Side-chain swaps in a minibinder against a cupin barrel protein

The target was a Cupin 2 conserved barrel domain protein: MTSNETGAGNGIFRRTVLKAGTATLGALGLGMITPVTASGQESTHSSETEEVDSPVGFGVEVLAGHANFPDEVAAEFRTTYDEGDSEAIVSNLPSDASSVIVAKVTWEPEGTSGWHTHPGPVIVSVAEGELQLINERDCVERTYGAGEAFIDPGQGNIHVASNPSTTDTAVAYATFLGVPDGEPATVWVAPADC

The starting design was a minibinder of 69 residues: SDEEEEIKLKKGNIEVDIKIKVKGEKKKAEITLNAKTKHATTELKLFFPKFKSAALAIVSIIVYYFFKS

Predicted complex (target, then binder):
Amino acid sequence: MTSNETGAGNGIFRRTVLKAGTATLGALGLGMITPVTASGQESTHSSETEEVDSPVGFGVEVLAGHANFPDEVAAEFRTTYDEGDSEAIVSNLPSDASSVIVAKVTWEPEGTSGWHTHPGPVIVSVAEGELQLINERDCVERTYGAGEAFIDPGQGNIHVASNPSTTDTAVAYATFLGVPDGEPATVWVAPADC
Amino acid sequence: SDEEEEIKLKKGNIEVDIKIKVKGEKKKAEITLNAKTKHATTELKLFFPKFKSAALAIVSIIVYYFFKS
């Protein structure tokens, strides 16, 4: 009997997100009716929603946020990888960084975030286990263990983080910058062709 | 007037240099986080139109969770 499945875990995450980021629900699919009824005229026929990746064995617990600075804050980001022949990952123009969210992220054995993007920079610190990061831009597998960290520039950088262990849980802490009010911190997309 | 502060942190193979520059009469702030990690070197700059204790708080949160293990 698998009735002990932790559906409550999903409930806890949803409740935590609602408390921490009350204005973020508009983009999570719950407020699918766009506020731009007549003037927006945006009729999205994108088939991407049918092909978007999905997380598996992947949990998010919001610890703090969505908190806003009193003024507009901008960010610039440049990451240069040591391996591969990747070009630097650079944010387009100064991006909005006027908010912060801190979350604890957990991957079950063989769990995956699914392919996704973030609107702004995300700083990730691995606390337990091991994560395998792949960026669409170079398709290079990069592994981070406990005590190691990586930074995602956001702004459309498509990536996936997965737990390669068949037995151990992985845990990381993520600091999200510049998630707009009422928008999701994570936007799932179709799996990259890696 | 103009002020500058630098914070250097090291843990294992992770090195982080945080520079805080506050300029001008309006006290605009530029906070540069320069992080060397296992696979990459990252420069993150934050631009605040006015330096406040909230800017220091966010940097502290970033540093805390960046080094949390």
């Amino acid at each position: 009997m698998t009735s002990n499945e932790t559906g409550a875990g999903n409930g806890i995450f949803r409740r935590t997100v609602l408390k921490a980021g009350t204005a973020t629900l508009g983009a999570l699919g719950l407020g699918m009716i766009t506020p731009v009824t007549a003037s927006g005229q945006e009729s999205t026929h994108s088939s991407e929603t049918e092909e978007v990746d999905s997380p598996v064995g992947f949990g998010v617990e919001v610890l703090a946020g969505h908190a806003n600075f009193p003024d507009e804050v901008a960010a610039e980001f440049r990451t240069t990888y040591d391996e591969g022949d990747s070009e630097a990952i650079v944010s387009n123009l100064p991006s909005d960084a006027s908010s912060v969210i801190v979350a604890k992220v957990t991957w079950e054995p063989e769990g995956t975030s699914g392919w996704h993007t973030h609107p702004g920079p995300v700083i990730v610190s691995v606390a337990e286990g091991e994560l395998q990061l792949i960026n669409e831009r170079d398709c290079v597998e990069r592994t981070y263990g406990a005590g190691e960290a990586f930074i995602d520039p956001g702004q459309g950088n498509i990536h996936v983080a997965s737990n390669p262990s068949t037995t151990d849980t992985a845990v990381a802490y993520a600091t999200f910058l510049g998630v707009p009010d009422g928008e999701p911190a994570t936007v799932w997309v179709a799996p990259a062709d890696c | 007037s103009d002020e500058e502060e630098e914070i250097k942190l090291k843990k294992g193979n992770i090195e982080v240099d945080i520079k805080i520059k506050v300029k001008g009469e309006k006290k605009k702030a530029e906070i540069t986080l320069n992080a060397k990690t296992k696979h990459a070197t990252t420069e993150l700059k934050l631009f605040f139109p006015k330096f406040k204790s909230a800017a220091l708080a966010i940097v502290s949160i970033i540093v805390y969770y960046f080094f949390k293990s």

At the site, the binder's fourth strand paired through backbone hydrogen bonds with the target strand running from Ala74 to Thr80. Just before it, binder loop residues Lys38 and His39 met target Glu148 and Glu83, respectively. The binder's helix covered a largely hydrophobic surface that included target Phe69, Val100, Val102 and Ile123. All complexes described here were modelled, so every binding outcome is a prediction rather than a measurement. Each variant was made from, and compared with, the best design so far, called the incumbent.

The swap p.Ile58Tyr, in the helix, was predicted to tighten binding. Isoleucine had touched target Phe69 and Val100. Tyrosine kept both, reached target Val73, Ala97, Ser98 and Leu177, and formed a hydrogen bond with the Ala97 backbone. Its ring probably filled the hydrophobic space more fully while bringing the hydroxyl to a polar partner. Elsewhere, binder Asn13 gained a hydrogen bond to target Glu148. This variant became the incumbent.

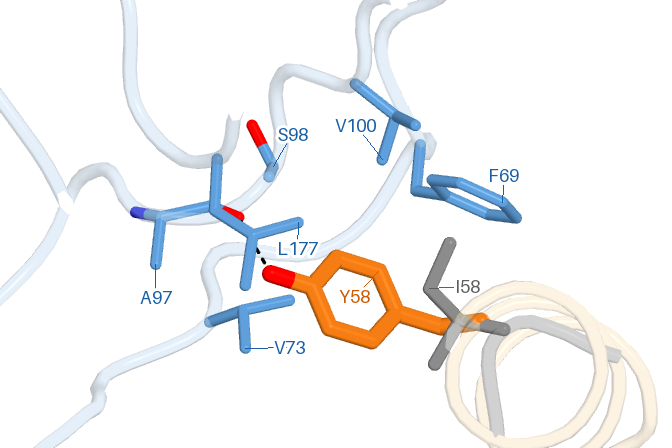
The p.Ile58Tyr swap, with the old binder laid onto the new pose, shows the old side chain in gray, the new one in orange, and target Phe69, Val73, Ala97, Ser98, Val100 and Leu177 in blue. Dashes in these pictures mark polar contacts in a single prediction; a bond that most other predictions lack is treated as absent in the text.

With p.Phe66Tyr, farther along the helix, the modelled interaction got weaker. Both rings lay against target Ile123, Ala149 and Ile151. These side chains are nonpolar, so the added hydroxyl may have been shielded from water without gaining a partner. The binder kept Phe66.

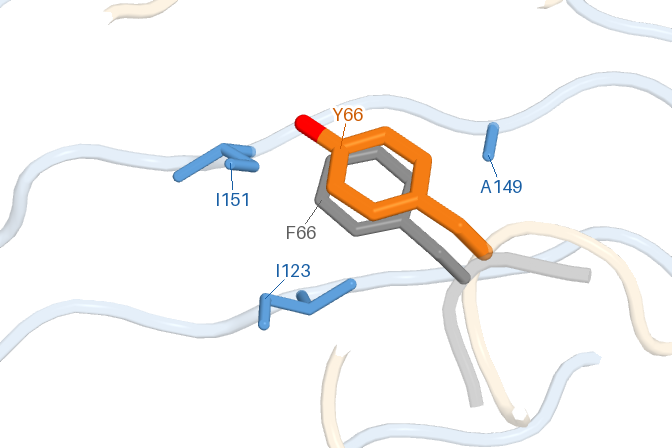
The p.Phe66Tyr swap beside target Ile123, Ala149 and Ile151.

Combining p.Thr42Asn in the fourth strand with p.Lys52Asn in the following loop was expected to enhance affinity greatly. Binder Asn42 hydrogen-bonded to target Thr79 and touched Phe77 and Ile151, much as threonine had in the starting design. Binder position 52 gave up a salt bridge with target Asp71 for a glancing contact. Binder Leu44 also reached target Leu177, and a backbone hydrogen bond to target Ser125 passed from binder Lys68 to Tyr65. These modest changes did not readily explain so large a gain, and neither swap could be credited alone. Both were carried forward in the new incumbent.

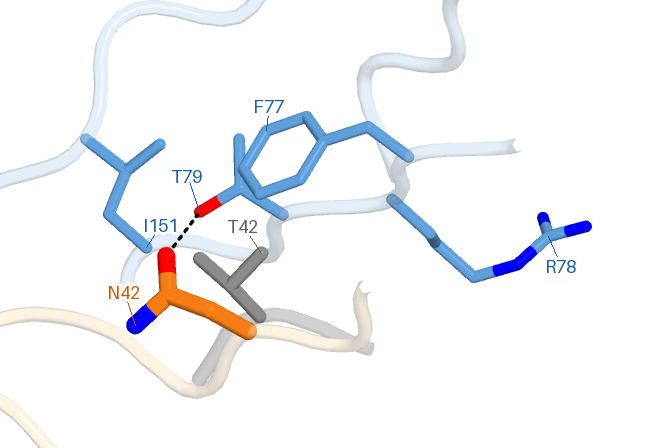
The p.Thr42Asn swap beside target Phe77, Arg78, Thr79 and Ile151.

A variant carrying p.Ile7Gln in the first strand and p.Pro49Asn in a loop was predicted to bind more weakly. Binder Ile7 had rested against target Val17, whereas glutamine only grazed target Asn10 through Phe13. Binder Pro49 had contacted target Asp71, whereas asparagine merely brushed Glu72. Losing either the hydrophobic contact or the rigidity of proline could have been responsible, and neither swap was kept.

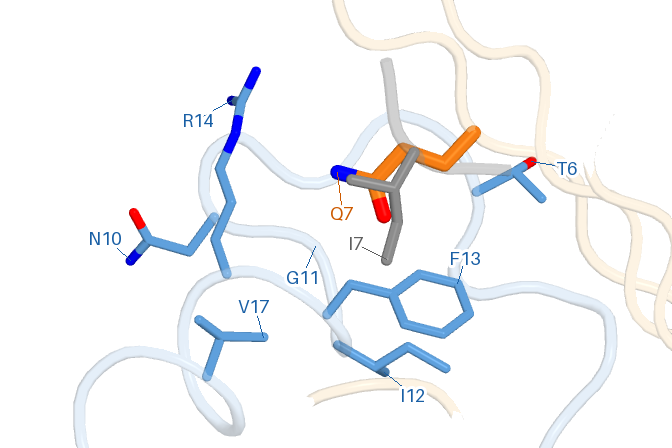
The p.Ile7Gln swap near target Asn10, Gly11, Ile12, Phe13 and Val17.

The first-strand swaps p.Ile7Met and p.Lys11Leu were together expected to reduce affinity. Methionine lost the contact with target Val17, and leucine found no steady partner where lysine had skimmed target Gly147. Since both polar and nonpolar replacements at binder position 7 let go of Val17, the branched shape of isoleucine may have mattered, although neither was tested alone. The incumbent stood.

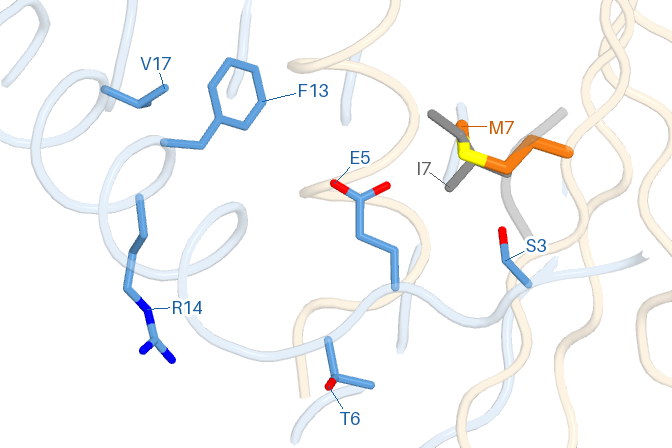
The p.Ile7Met swap near target Phe13, Arg14 and Val17.

In the helix, p.Leu56Ile was predicted to be tolerated, with binding about the same. Isoleucine preserved the contact with target Thr16 and added Phe13, while binder Tyr65 lost its backbone hydrogen bond to target Ser125. Small gains and losses plausibly cancelled between these similar side chains, and the incumbent retained Leu56.

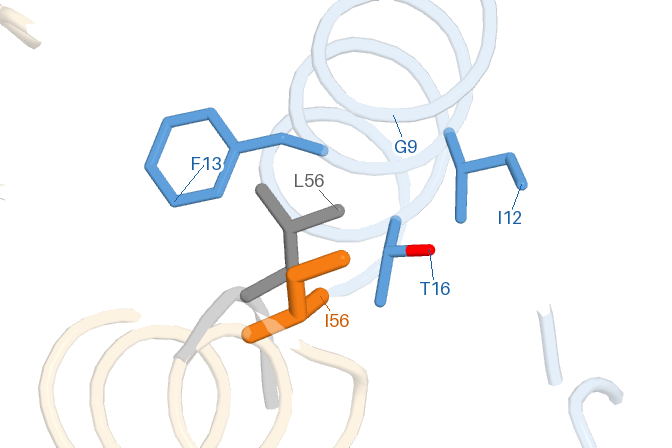
The p.Leu56Ile swap near target Gly9, Ile12, Phe13 and Thr16.

The helix swap p.Tyr65Phe weakened the modelled interaction. The ring still met target Leu25, Val102 and Tyr173, but the backbone hydrogen bond to target Ser125 moved from binder position 65 to Lys68. The deleted hydroxyl had not made that bond, so its contribution was perhaps indirect, through the seating of the helix end. Tyr65 stayed in the binder.

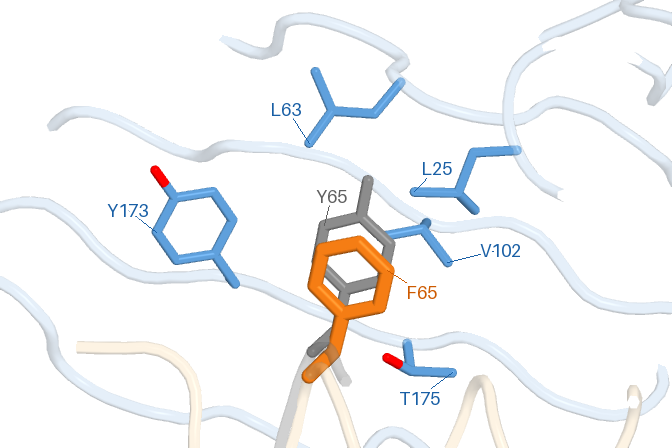
The p.Tyr65Phe swap among target Leu25, Leu63, Val102, Tyr173 and Thr175.

Pairing p.Ile20Lys in the second strand with p.Lys68Phe in the terminal loop was predicted to be very damaging. Binder Ile20 had leaned on target Phe13, and binder Lys68 on target Tyr173, but neither replacement held a steady contact. The binder shifted, and its Ile14 and Thr37 came away from target Ala149. Placing a charge at a hydrophobic contact was one plausible cause, though the two effects could not be separated. The pair was dropped.

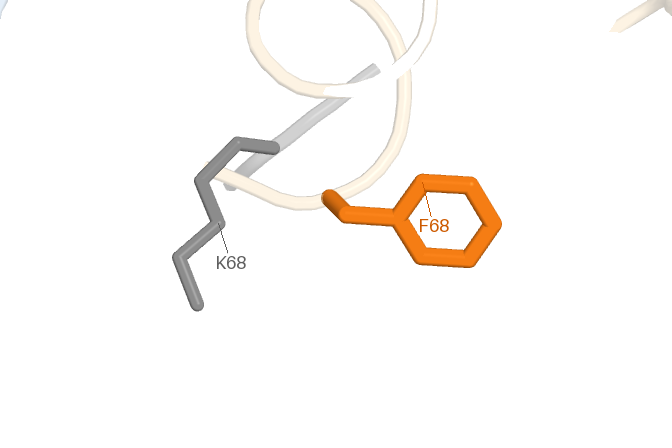
The p.Lys68Phe swap, with the old binder laid onto the new pose and no target residue near enough to draw.

The variant with p.His39Lys in the loop and p.Glu43Phe in the fourth strand was predicted to bind far more weakly. Binder His39 had paired with the backbone of target Asp82, hydrogen-bonded to Glu83 and nestled against Arg142 and Tyr144. Binder Glu43 had paired with the backbone of target Arg78. The variant could not be placed reliably on the target, leaving no new contacts to interpret, and it was set aside.

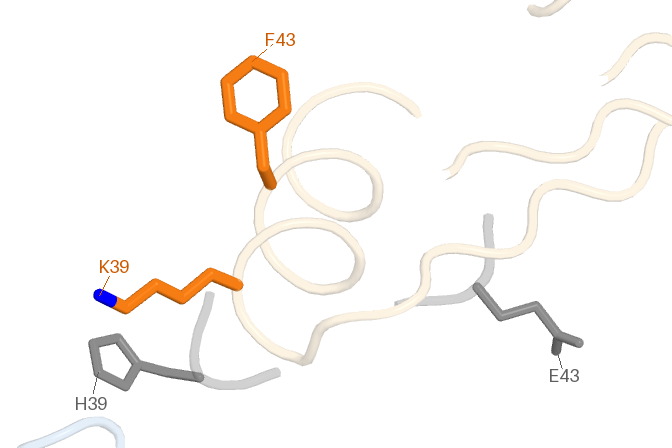
The p.His39Lys and p.Glu43Phe swaps, with the old binder laid onto the new pose and no target residue within drawing range.

Back in the helix, p.Tyr58Phe was expected to reduce affinity. Phenylalanine still touched target Phe69, Ser98 and Val100, but lost Val73, Leu177 and Ala97, including the hydrogen bond. Because only the hydroxyl had been removed, this suggested that it both bonded to the target and held the ring in position. The incumbent was unchanged.

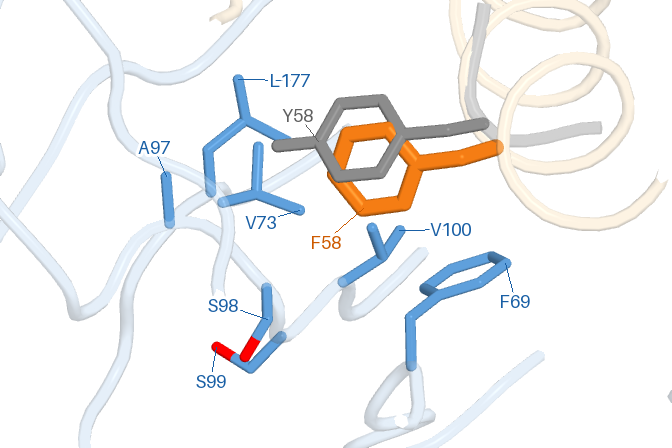
The p.Tyr58Phe swap among target Phe69, Val73, Ala97, Ser98, Val100 and Leu177.

When p.Leu9Val in the first strand accompanied p.Tyr58Ala, the modelled interaction became much weaker. Binder position 9 only grazed target Leu18 before and after, whereas alanine at 58 retained target Phe69 alone. The missing ring and hydroxyl were the likelier cause, although a contribution from valine could not be excluded. Neither swap was adopted.

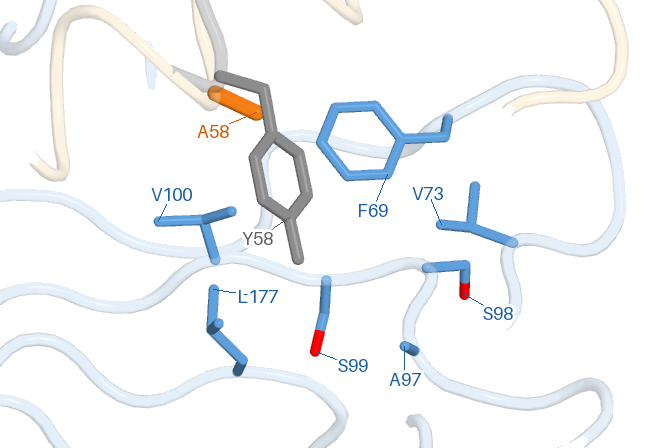
The p.Tyr58Ala swap with target Phe69, Val73, Ala97, Val100 and Leu177.

Together, p.Lys10Arg in the first strand and p.Tyr58Ile were expected to reduce affinity sharply. Neither residue at binder position 10 engaged the target steadily. Isoleucine at 58 reached only target Phe69 and Val100, as at the start, while the binder moved and its Tyr65 lost the bond to target Ser125. A short aliphatic side chain seemed a poor substitute for tyrosine, and the incumbent remained.

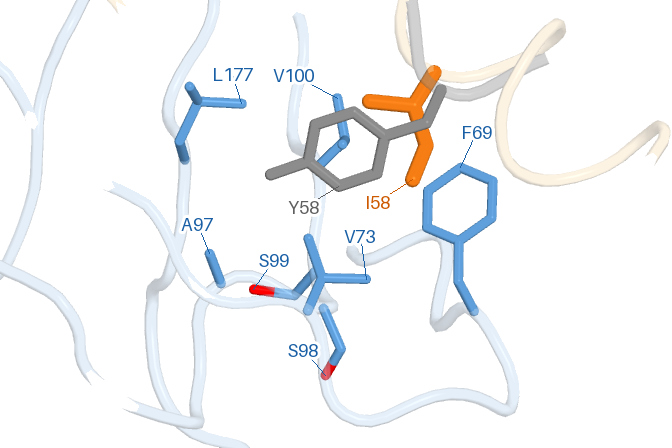
The p.Tyr58Ile swap with target Phe69, Val73, Ala97, Val100 and Leu177.

The loop swap p.His39Arg, joined by p.Thr41Tyr in the fourth strand, was predicted to be severely damaging. In the incumbent, His39 and Thr41 had made backbone hydrogen bonds with target Asp82 and Thr80, respectively. No trustworthy arrangement emerged for the variant, so disruption of that pairing by bulkier side chains was only a conjecture. Both swaps were discarded.

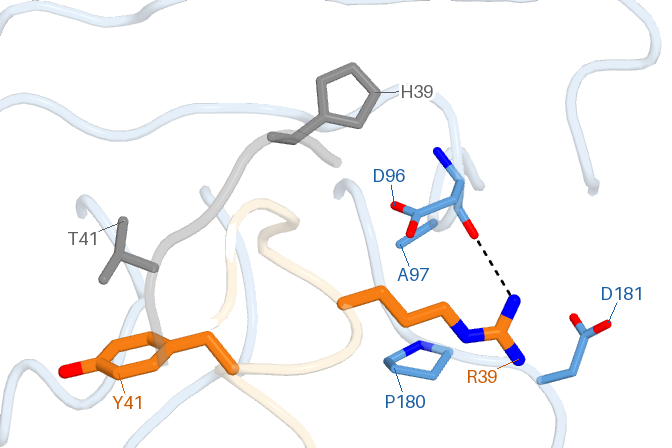
The p.His39Arg and p.Thr41Tyr swaps, with the old binder laid onto the new pose, near target Asp96, Ala97, Pro180 and Asp181.

For p.His39Lys with p.Asn42Ile, the prediction was much weaker binding. The binder's position was again uncertain. Isoleucine could not supply the side-chain hydrogen bond that binder Asn42 had made to target Thr79, and lysine lacked the ring that had lain against target Arg142 and Tyr144. Every variant replacing binder His39 fared similarly, suggesting that a long, positive side chain suited this spot poorly, but each carried a second swap. The incumbent held.

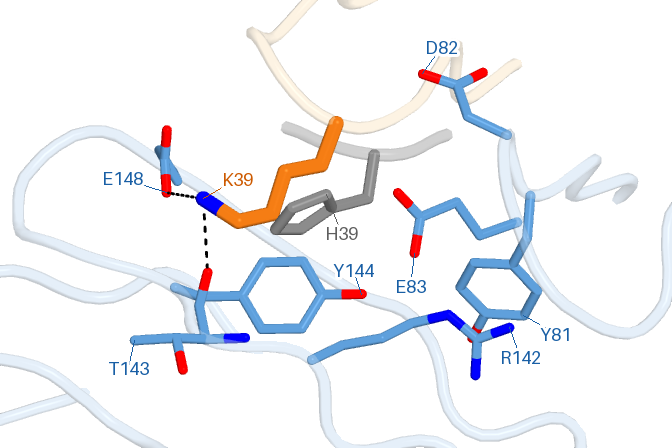
The p.His39Lys swap near target Asp82, Glu83, Arg142 and Tyr144.

The helix swaps p.Ile62Val and p.Phe66Asp greatly weakened the modelled interaction. Valine kept the contact with target Leu177 and added Ile123. Aspartate hydrogen-bonded to target Ser125 but abandoned the ring's contacts with Ile123, Ala149 and Ile151, and binder Tyr58, Tyr65 and Lys68 also lost contacts. A carboxylate facing a nonpolar patch was probably the main cost, though it was not tested alone. The variant was not retained.

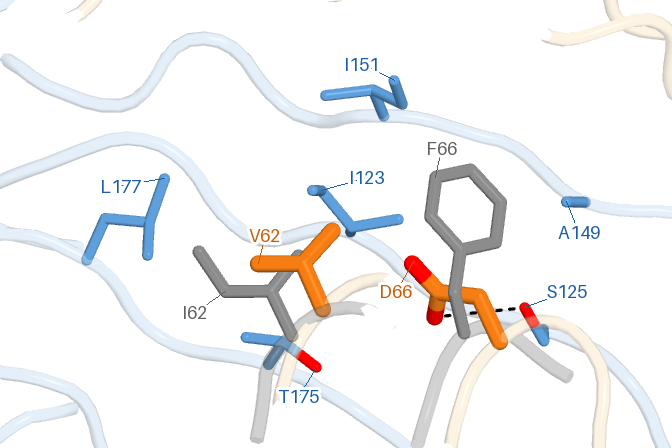
The p.Phe66Asp and p.Ile62Val swaps beside target Ile123, Ser125, Ala149, Ile151 and Leu177.

The p.Tyr58Trp variant was predicted to bind more weakly. Tryptophan kept most of tyrosine's neighbors but lost target Val73, and it hydrogen-bonded to the backbone of target Ser98 instead of Ala97. Binder Leu46 meanwhile moved from target Ala75 to Val73. The larger ring apparently fitted less well despite having a polar partner, so tyrosine was kept.

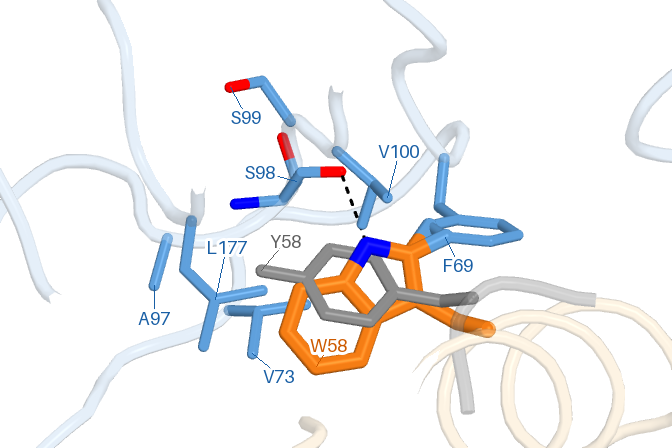
The p.Tyr58Trp swap among target Phe69, Val73, Ala97, Ser98, Val100 and Leu177.

The best design overall carried p.Thr42Asn, p.Lys52Asn and p.Ile58Tyr. It was predicted to bind far more tightly than the start, and its interface was modelled with confidence.

Its sequence was: SDEEEEIKLKKGNIEVDIKIKVKGEKKKAEITLNAKTKHATNELKLFFPKFNSAALAYVSIIVYYFFKS

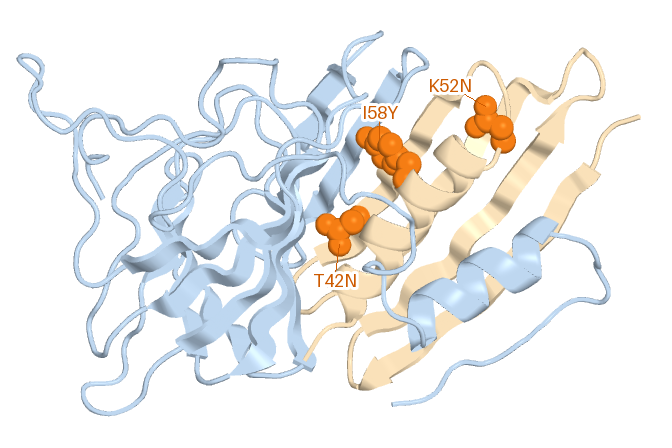
The whole final complex, with the target in pale blue, the binder in pale orange and the side chains that differ from the start as orange spheres.

Against this target, the predictions favored a binder that paired its fourth strand with the target's strand and laid aromatic helix residues over the adjoining hydrophobic surface. Single swaps gave the clearest preferences. Binder position 58 did best with tyrosine, which reached the target Ala97 backbone, ahead of phenylalanine, tryptophan and isoleucine. Position 65 also favored tyrosine over phenylalanine, whereas position 66 favored a plain phenyl ring against target Ile123, Ala149 and Ile151. Position 56 accepted leucine or isoleucine.

Paired swaps supported, less directly, keeping binder Asn42 and Asn52 together, His39 beside target Glu83, and Ile7 and Ile20 against the target helix bearing Phe13 and Val17. The predictions argued against shrinking binder position 58, putting lysine or arginine at 39, or introducing charge at the hydrophobic contacts made by 20 and 66.